# A nanobody against a DUF192 domain-containing protein, step by step

The target was a DUF192 domain-containing protein from an Omnitrophica bacterium.

Target sequence: MVIFYVLQRPQQPVQVCSASPANGGANVCVNVEVVSSKKDTQRGLQGRKGLGHNRGILFVFDRDDRYRFWMKDMKFPIDIIWLDRQDRIVAINENVPPCPADPCPVYIPPANARYVLEVSAGFSRAHDLKPGGRVIVKGIRWTKLQT

Starting nanobody, numbered sequentially along the chain: QVQLVESGGGLVQAGGSLRLSCAASGRTSSIIEMGWFRQAQGKEREFVATILRSDSSTYYTNSVKGRFTISRDDATNTVYLQMNSLKPEDTAIYYCAAILYSDSRNYNFGDDQLYWGQGTQVTVSS

This is the structural model for those sequences.
């Protein structure tokens, strides 16, 4: 018997939250667009002009890996935050600039990740996010499948 | 499409050295990352080292840091793995890998753009 888990379409806004010293230790949350299909993860935020206030994108992958990211066809700087499947921050690249021409710099986490969170540049510093810290991911649902 | 040919494997005593080579041919201008993986008998294939084309940055698995060095010669589209201070636990089939360019925001060694060589055996005797 083989057990799989598949991402269900969220019925509520998905949020990623962390305690913030700048907010008196209270949680700060971003509303995230979740991308999990091959097409959507390949595109990410390419072609977009920016992110709204307290908004981001959460890449949800189907396995642990050291996902390489780059800023090809991006139009604004971001923070890239790798999360493992226990919602711990594996690595942060702050203020990552768009790549104007090939070859693009590549950003690689030092350990496996399951999720990647992209937010506006400066968010991680403003909220004192660090590798080894945890976030809370709200609103993601998984359906267990048995075969 | 890309073809990868490994060479330089063999039998060596513990503490010895070997240099592996991986020559790439075909659409080599599309290669964005090359590296080495290894598979010991009864184990899953594991990452060893990679090198980026963009800035020649290198990455290593912890068990080989300080002992192995990956390098690249762009003129010949060849990647090398210098393996020093070899230990019996380094015994494995070593595979060269290459990842080709795409328009995607991200990639990994599980992507459709991944190419593997046939492998070369490294055996370290005690």
């Amino acid at each position: 018997m083989v057990i799989f888990y598949v991402l269900q379409r969220p019925q509520q806004p998905v949020q990623v939250c962390s305690a913030s010293p700048a907010n008196g230790g209270a949680n700060v949350c971003v509303n995230v667009e979740v991308v999990s299909s091959k097409k959507d993860t390949q595109r990410g935020l390419q072609g977009r002009k920016g992110l709204g206030h307290n908004r981001g994108i959460l890449f949800v992958f189907d396995r642990d890996d050291r996902y390489r990211f780059w800023m090809k066809d991006m139009k604004f700087p971001i923070d890239i935050i790798w999360l493992d499947r226990q919602d711990r921050i594996v690595a942060i690249n702050e203020n990552v600039p768009p790549c104007p021409a090939d070859p693009c710099p590549v950003y690689i986490p030092p350990a496996n990740a399951r999720y990647v969170l992209e937010v506006s540049a400066g968010f991680s510093r403003a909220h004192d996010l660090k590798p080894g810290g945890r976030v809370i991911v709200k609103g993601i649902r998984w359906t267990k499948l048995q075969t | 499409q890309v073809q990868l040919v490994e060479s330089g494997g063999g039998l060596v005593q513990a503490g010895g050295s070997l240099r592996l080579s991986c020559a790439a041919s075909g659409r080599t201008s599309s290669i964005i990352e090359m590296g080495w993986f290894r598979q010991a008998q009864g184990k899953e294939r594991e990452f060893v080292a990679t090198i980026l084309r963009s800035d020649s940055s290198t990455y290593y698995t912890n068990s080989v840091k300080g002992r192995f060095t990956i390098s690249r010669d762009d003129a010949t589209n060849t990647v090398y793995l210098q393996m020093n201070s070899l230990k019996p636990e380094d015994t494995a089939i070593y595979y060269c890998a290459a990842i080709l360019y795409s328009d995607s925001r991200n990639y990994n060694f599980g992507d459709d753009q991944l190419y593997w060589g046939q492998g070369t055996q490294v055996t370290v005797s005690s």

Every structure and outcome here came from computational prediction, and none was measured in an experiment.

## Step 1. Leu52→Met

Leu52, in the binder's CDR2 loop, rested against target Val106 and Ile108. With methionine in its place, the nanobody was predicted to bind far worse, so the starting sequence remained the working design. No reliable model of the complex emerged. Both side chains are hydrophobic, so leucine's compact, branched shape may have been what mattered.

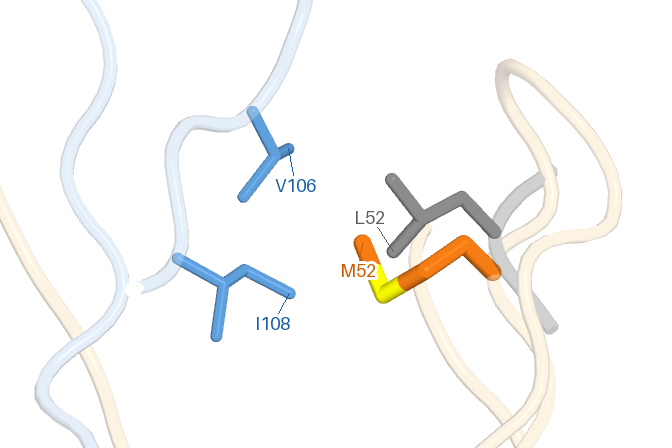
Leu52→Met beside target Val106 and Ile108, with the old side chain in gray, the new one in orange and target residues in blue. Dashes in these pictures mark polar contacts in a single prediction; the description keeps to bonds found in a majority of the models.

## Step 2. Ser104→Thr and Tyr107→Leu

In CDR3, binder Ser104 touched target Gln42 and made a backbone hydrogen bond to Trp70. Binder Tyr107 paired its backbone with that of target Arg68 and lay against Arg68 and Val106. Replacing both was computed to be highly unfavorable. The binder could not be placed with confidence, and either threonine's added branch or the missing aromatic ring could have been responsible.

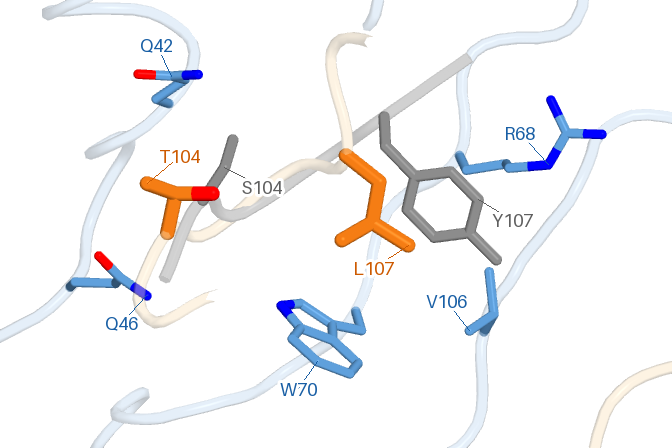
Ser104→Thr and Tyr107→Leu with target Gln42, Gln46, Arg68, Trp70 and Val106.

## Step 3. Leu52→Tyr and Ser104→Thr

Threonine again replaced binder Ser104, next to target Gln42 and Trp70, while tyrosine replaced the leucine touching target Val106 and Ile108. This variant was predicted to bind far worse than the working design. Its position on the target was uncertain. The ring may have been too bulky, but threonine, never tried alone, also remained a suspect.

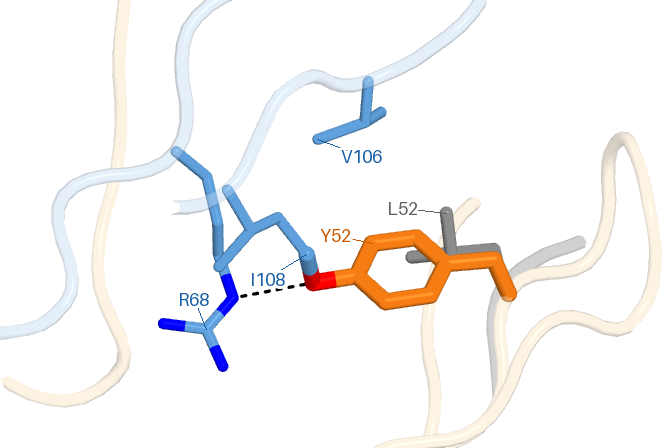
Leu52→Tyr near target Arg68, Val106 and Ile108.

## Step 4. Leu52→Gln

Glutamine took the place of binder Leu52 at its contact with target Val106 and Ile108. The replacement was computed to be strongly unfavorable, and it yielded no dependable structure. A polar amide probably made a poor partner for these hydrocarbon side chains, which cannot replace its hydrogen bonds to water.

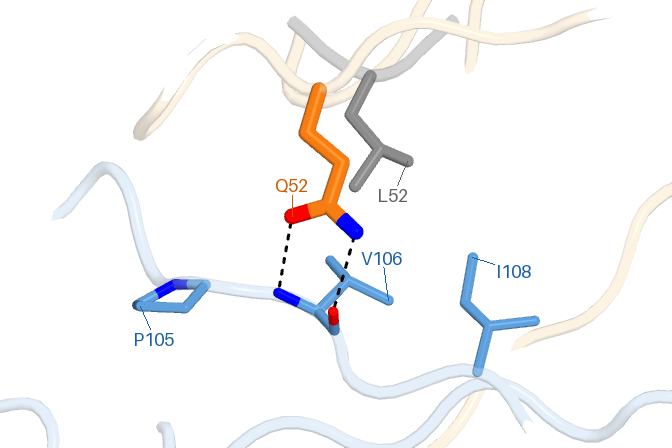
Leu52→Gln with target Pro105, Val106 and Ile108.

## Step 5. Arg105→Tyr

Binder Arg105, in CDR3, formed a salt bridge with target Glu118, hydrogen-bonded to the backbones of Gln42 and Trp70, and touched Arg43, Gln46 and Met74. The tyrosine variant was predicted to bind much worse, leaving the working design unchanged. Its contacts could not be read reliably. A rigid, neutral ring presumably supplied neither arginine's flexible reach nor the charge to match Glu118.

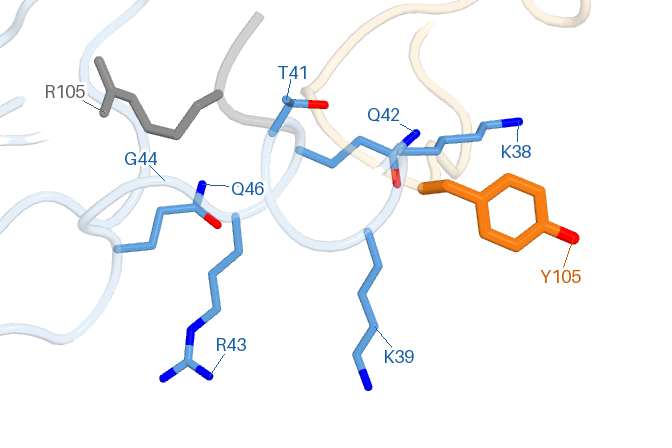
Arg105→Tyr, overlaid on the earlier design's pose, with target Thr41, Gln42, Arg43 and Gln46.

## Step 6. Tyr59→Val

Binder Tyr59, a CDR2 residue lying against target Ile108, was shortened to valine. The nanobody was predicted to bind far better, and it became the working design. Val59 touched target Arg66 as well as Ile108, and elsewhere binder Asp111 gained a salt bridge with target Lys38. Removing the large ring may have let the whole binder settle more comfortably against the target.

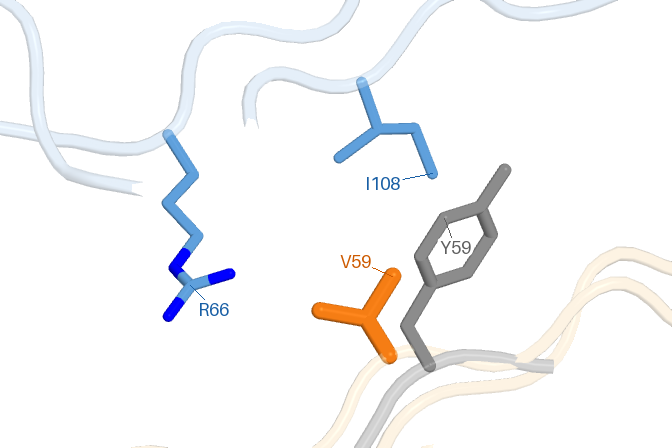
Tyr59→Val with target Arg66 and Ile108.

## Step 7. Ser104→Leu and Tyr107→Trp

Larger side chains replaced binder Ser104, beside target Gln42 and Trp70, and binder Tyr107, beside target Arg68 and Val106. The pair was computed to be unfavorable and was not kept. Both new residues preserved the old contacts, and Trp107 also reached target Trp70, but binder Phe109 lost touch with target Arg68. The extra bulk may have shifted the loop, although neither replacement could be blamed individually.

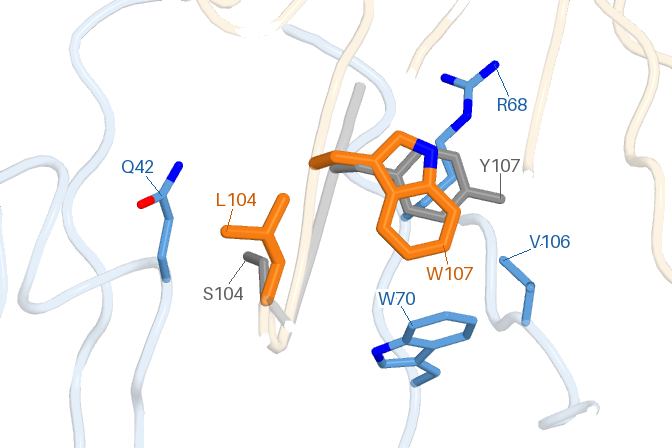
Ser104→Leu and Tyr107→Trp among target Gln42, Arg68, Trp70 and Val106.

## Step 8. Ile32→Pro

In CDR1, binder Ile32 leaned on target Trp70. With proline there, the design was predicted to bind far worse. Pro32 still touched Trp70, but binder Thr50 lost a hydrogen bond to target Arg68, and binder Val59 parted from target Arg66 and Ile108. Proline restricts the backbone, so it may have reshaped CDR1 and disturbed how the neighboring loops sat.

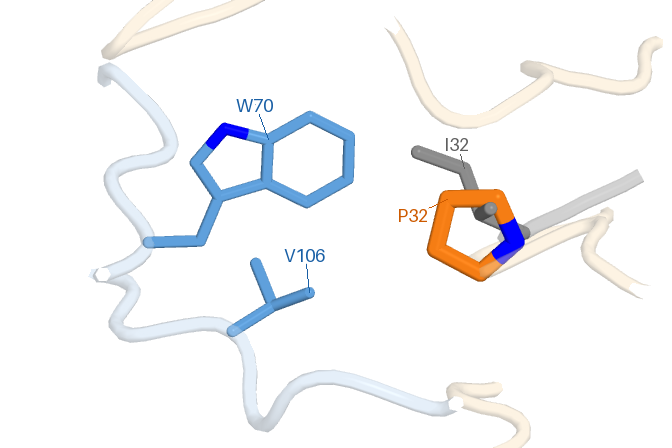
Ile32→Pro with target Trp70 and Val106.

## Step 9. Arg105→Lys and Asp111→Arg

These replacements involved charged pairs, binder Arg105 with target Glu118 and binder Asp111 with target Lys38. Together they were computed to be highly unfavorable, and no trustworthy arrangement of the complex resulted. Lysine kept the positive charge but lacked arginine's broad hydrogen-bonding group, while Arg111 could have repelled Lys38. Either effect might have explained the loss.

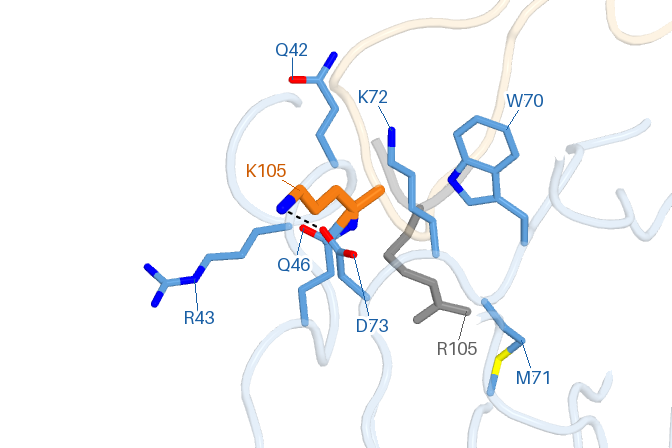
Arg105→Lys with target Gln42, Arg43, Gln46 and Trp70 through Asp73.

## Step 10. Leu52→Arg

Arginine was tried in place of binder Leu52, which still sat on target Val106 and Ile108. The variant was predicted to bind much worse, with no clear placement on the target. A long, charged side chain probably suited this nonpolar patch poorly. Taken with methionine and glutamine, it suggested that the site depended on leucine's shape as well as its hydrophobicity.

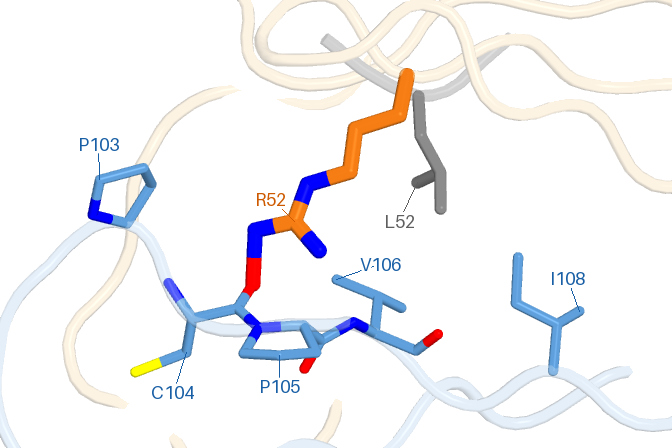
Leu52→Arg near target Pro103, Cys104, Pro105, Val106 and Ile108.

## Step 11. Arg105→Gln

Binder Arg105, the salt-bridge partner of target Glu118, was changed to glutamine. This was computed to be strongly unfavorable. Gln105 kept the backbone pairing with target Gln42 and Trp70, hydrogen-bonded to Glu118 and the Leu45 backbone, and touched Gln46, Phe69 and Met74. The salt bridge was gone, however, as was the one between binder Asp111 and target Lys38. Neutral hydrogen bonds apparently could not stand in for charge pairing.

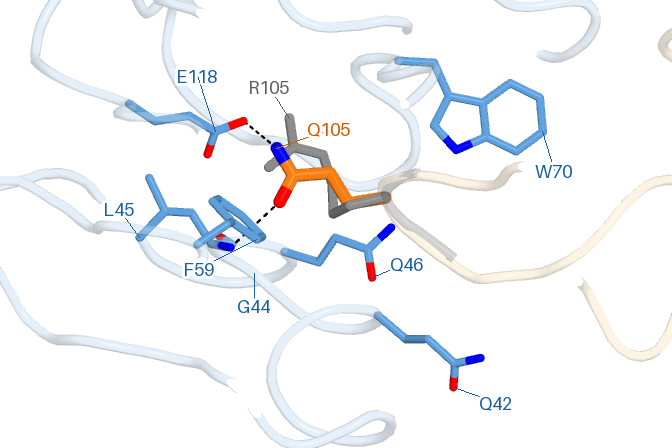
Arg105→Gln with target Gln42, Leu45, Gln46, Trp70 and Glu118.

## Step 12. Asn106→Tyr

Binder Asn106, in CDR3, hydrogen-bonded to the backbone of target Thr41 and lay against Phe61 and Phe69. The tyrosine variant was predicted to bind better, and Tyr106 joined Val59 in the working design. The ring nestled among target Thr41, Phe61, Tyr67 and Phe69. Filling this aromatic site more completely probably outweighed the loss of asparagine's hydrogen bond.

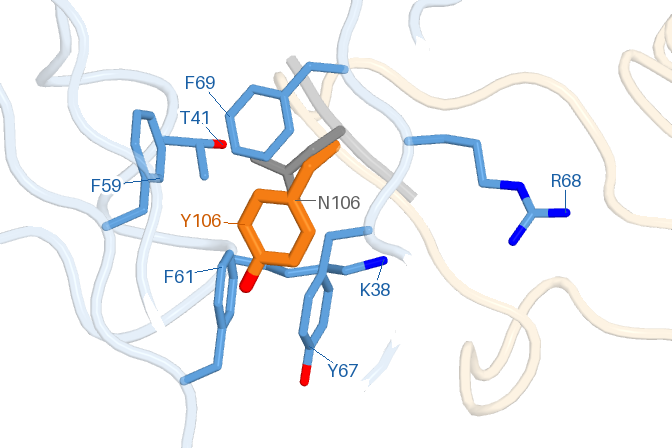
Asn106→Tyr among target Thr41, Phe59, Phe61, Tyr67 and Phe69.

## Step 13. Tyr101→Glu and Arg105→Gly

Binder Tyr101, in CDR3, touched target Trp70, Lys72 and Asp102 and hydrogen-bonded to the lysine and aspartate, while binder Arg105 paired with target Glu118. Changing them to glutamate and glycine was computed to be very unfavorable. The modelled complex was too uncertain to interpret. Losing the arginine side chain was a plausible cause, though glutamate might also have been repelled by Asp102.

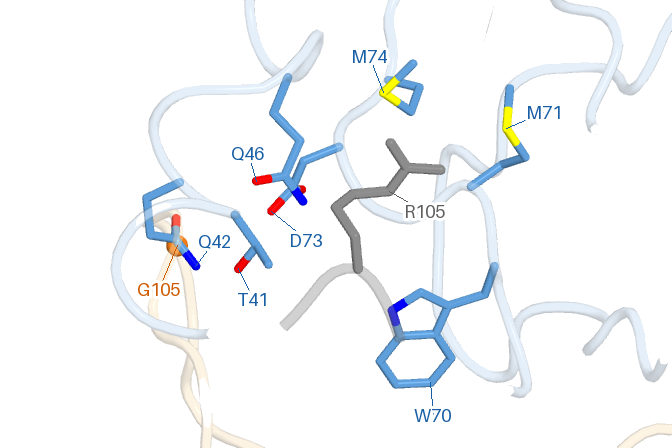
Arg105→Gly, overlaid on the earlier design's pose, with target Gln42, Gln46, Trp70 and Met74.

## Step 14. Arg105→Leu and Asn108→Phe

Hydrophobic residues replaced binder Arg105, at target Glu118, and binder Asn108, which hydrogen-bonded to target Asp65 and touched Tyr67. The resulting nanobody was predicted to bind far worse and had no convincing position on the target. Both replacements removed a polar partner from an acidic target residue, a likely cost, but their separate effects were unknown.

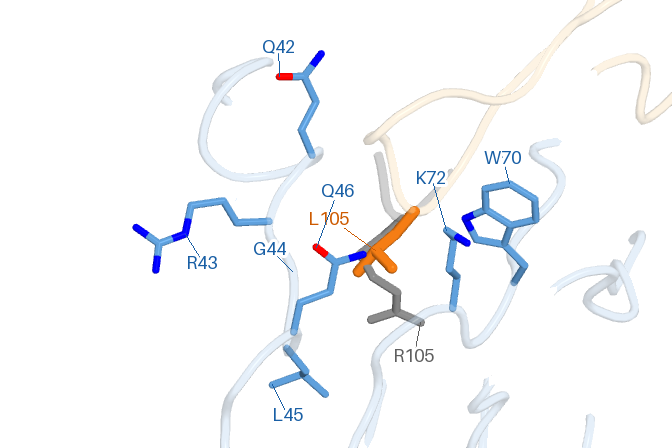
Arg105→Leu with target Gln42 through Gln46, Trp70 and Lys72.

## Step 15. Tyr101→Ala and Phe109→Leu

Binder Tyr101, against target Trp70, Lys72 and Asp102, was cut back to alanine, and binder Phe109, against target Arg68, became leucine. The combination was computed to be favorable, and both replacements entered the working design. Leu109 stayed on Arg68, whereas Ala101 only grazed Trp70. Binder Thr50 lost its hydrogen bond to target Arg68, and binder Val59 drew back from target Ile108. These contacts did not explain the gain, and neither replacement could be credited alone.

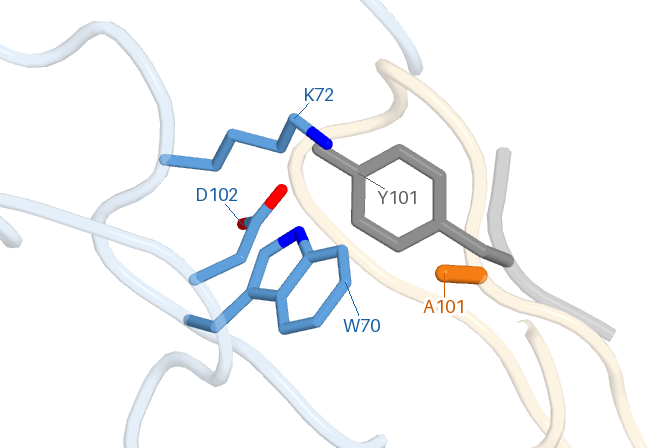
Tyr101→Ala with target Trp70, Lys72 and Asp102.

## Step 16. Ile32→Arg

Binder Ile32, still in contact with target Trp70, was exchanged for arginine. The variant was predicted to bind worse and was set aside. Arg32 also lay against Trp70, so the contacts gave no clear reason. Isoleucine may simply have offered the ring a firmer, less polar surface.

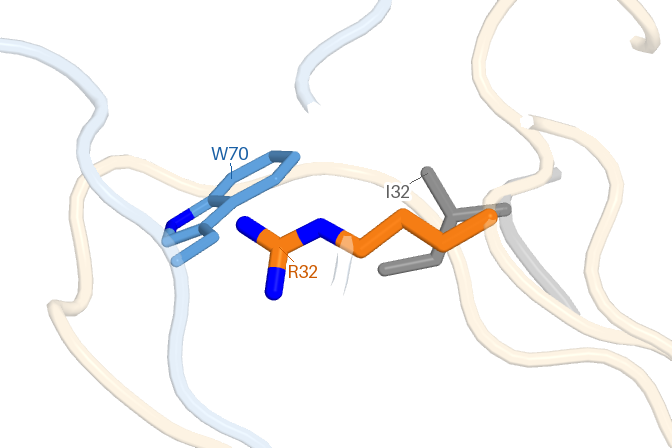
Ile32→Arg beside target Trp70.

## Step 17. Val59→Asp and Tyr106→Asp

Aspartate replaced both binder Val59, by then only brushing target Arg66 and Ile108, and binder Tyr106, which hydrogen-bonded to target Thr41 and touched Gln42, Phe61, Tyr67 and Phe69. The pair was computed to be highly unfavorable, and no credible bound structure was obtained. Trading a ring for a charge in the aromatic site was a likely cause, though Asp59 may have contributed.

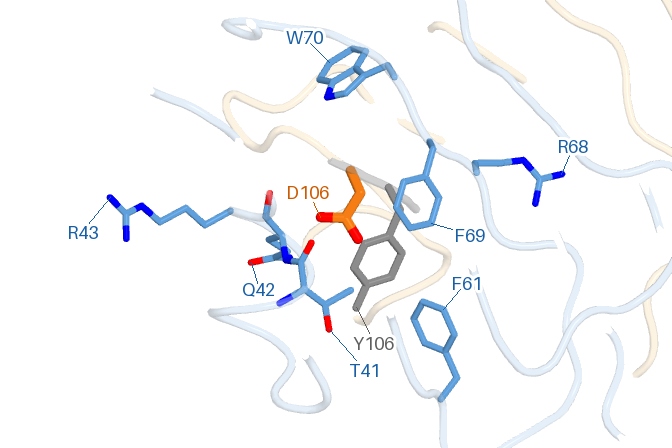
Tyr106→Asp with target Thr41, Gln42, Phe61 and Phe69.

## The final design and what the predictions favored

The best design overall came from step 15 and carried Tyr59→Val, Tyr101→Ala, Asn106→Tyr and Phe109→Leu. It was predicted to bind far better than the starting nanobody, and its interface was modelled with confidence.

Final sequence: QVQLVESGGGLVQAGGSLRLSCAASGRTSSIIEMGWFRQAQGKEREFVATILRSDSSTVYTNSVKGRFTISRDDATNTVYLQMNSLKPEDTAIYYCAAILASDSRYYNLGDDQLYWGQGTQVTVSS

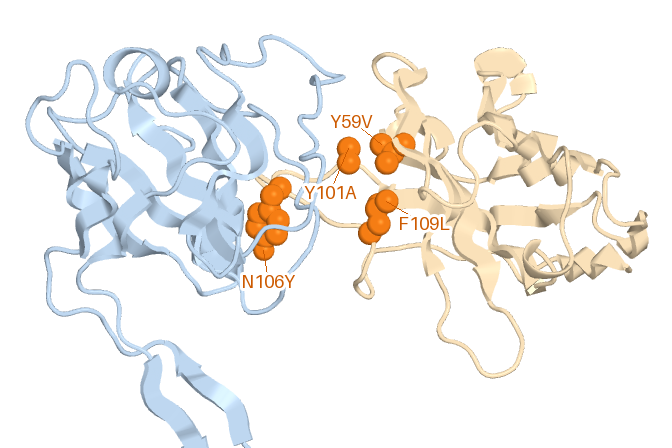
The whole final complex, with the target in pale blue, the binder in pale orange and the side chains that differ from the start as orange spheres.

The predictions favored an interface carried by binder residues 103 to 109 of CDR3, whose backbone hydrogen-bonded to target Gln42, Gln46, Arg68 and Trp70. Position 105 called for arginine, paired with target Glu118, and every variant without it was predicted to bind far worse. Position 106 favored an aromatic ring among target Phe61, Tyr67 and Phe69. Binder Ser104, Tyr107 and Asn108 seemed best left alone, though they were changed only alongside other replacements.

Around this core, the predictions favored branched hydrophobic side chains, with binder Leu52 on target Val106 and Ile108 and binder Ile32 on target Trp70. Binder Glu33 formed a salt bridge with target Arg68 but was never varied. Smaller nonpolar residues were preferred over rings at binder position 59 and, as a pair, at 101 and 109. The changes to avoid were any departure from Arg105 or Leu52, proline or arginine at 32, added bulk at 104 and 107 together, and aspartates at 59 and 106 together.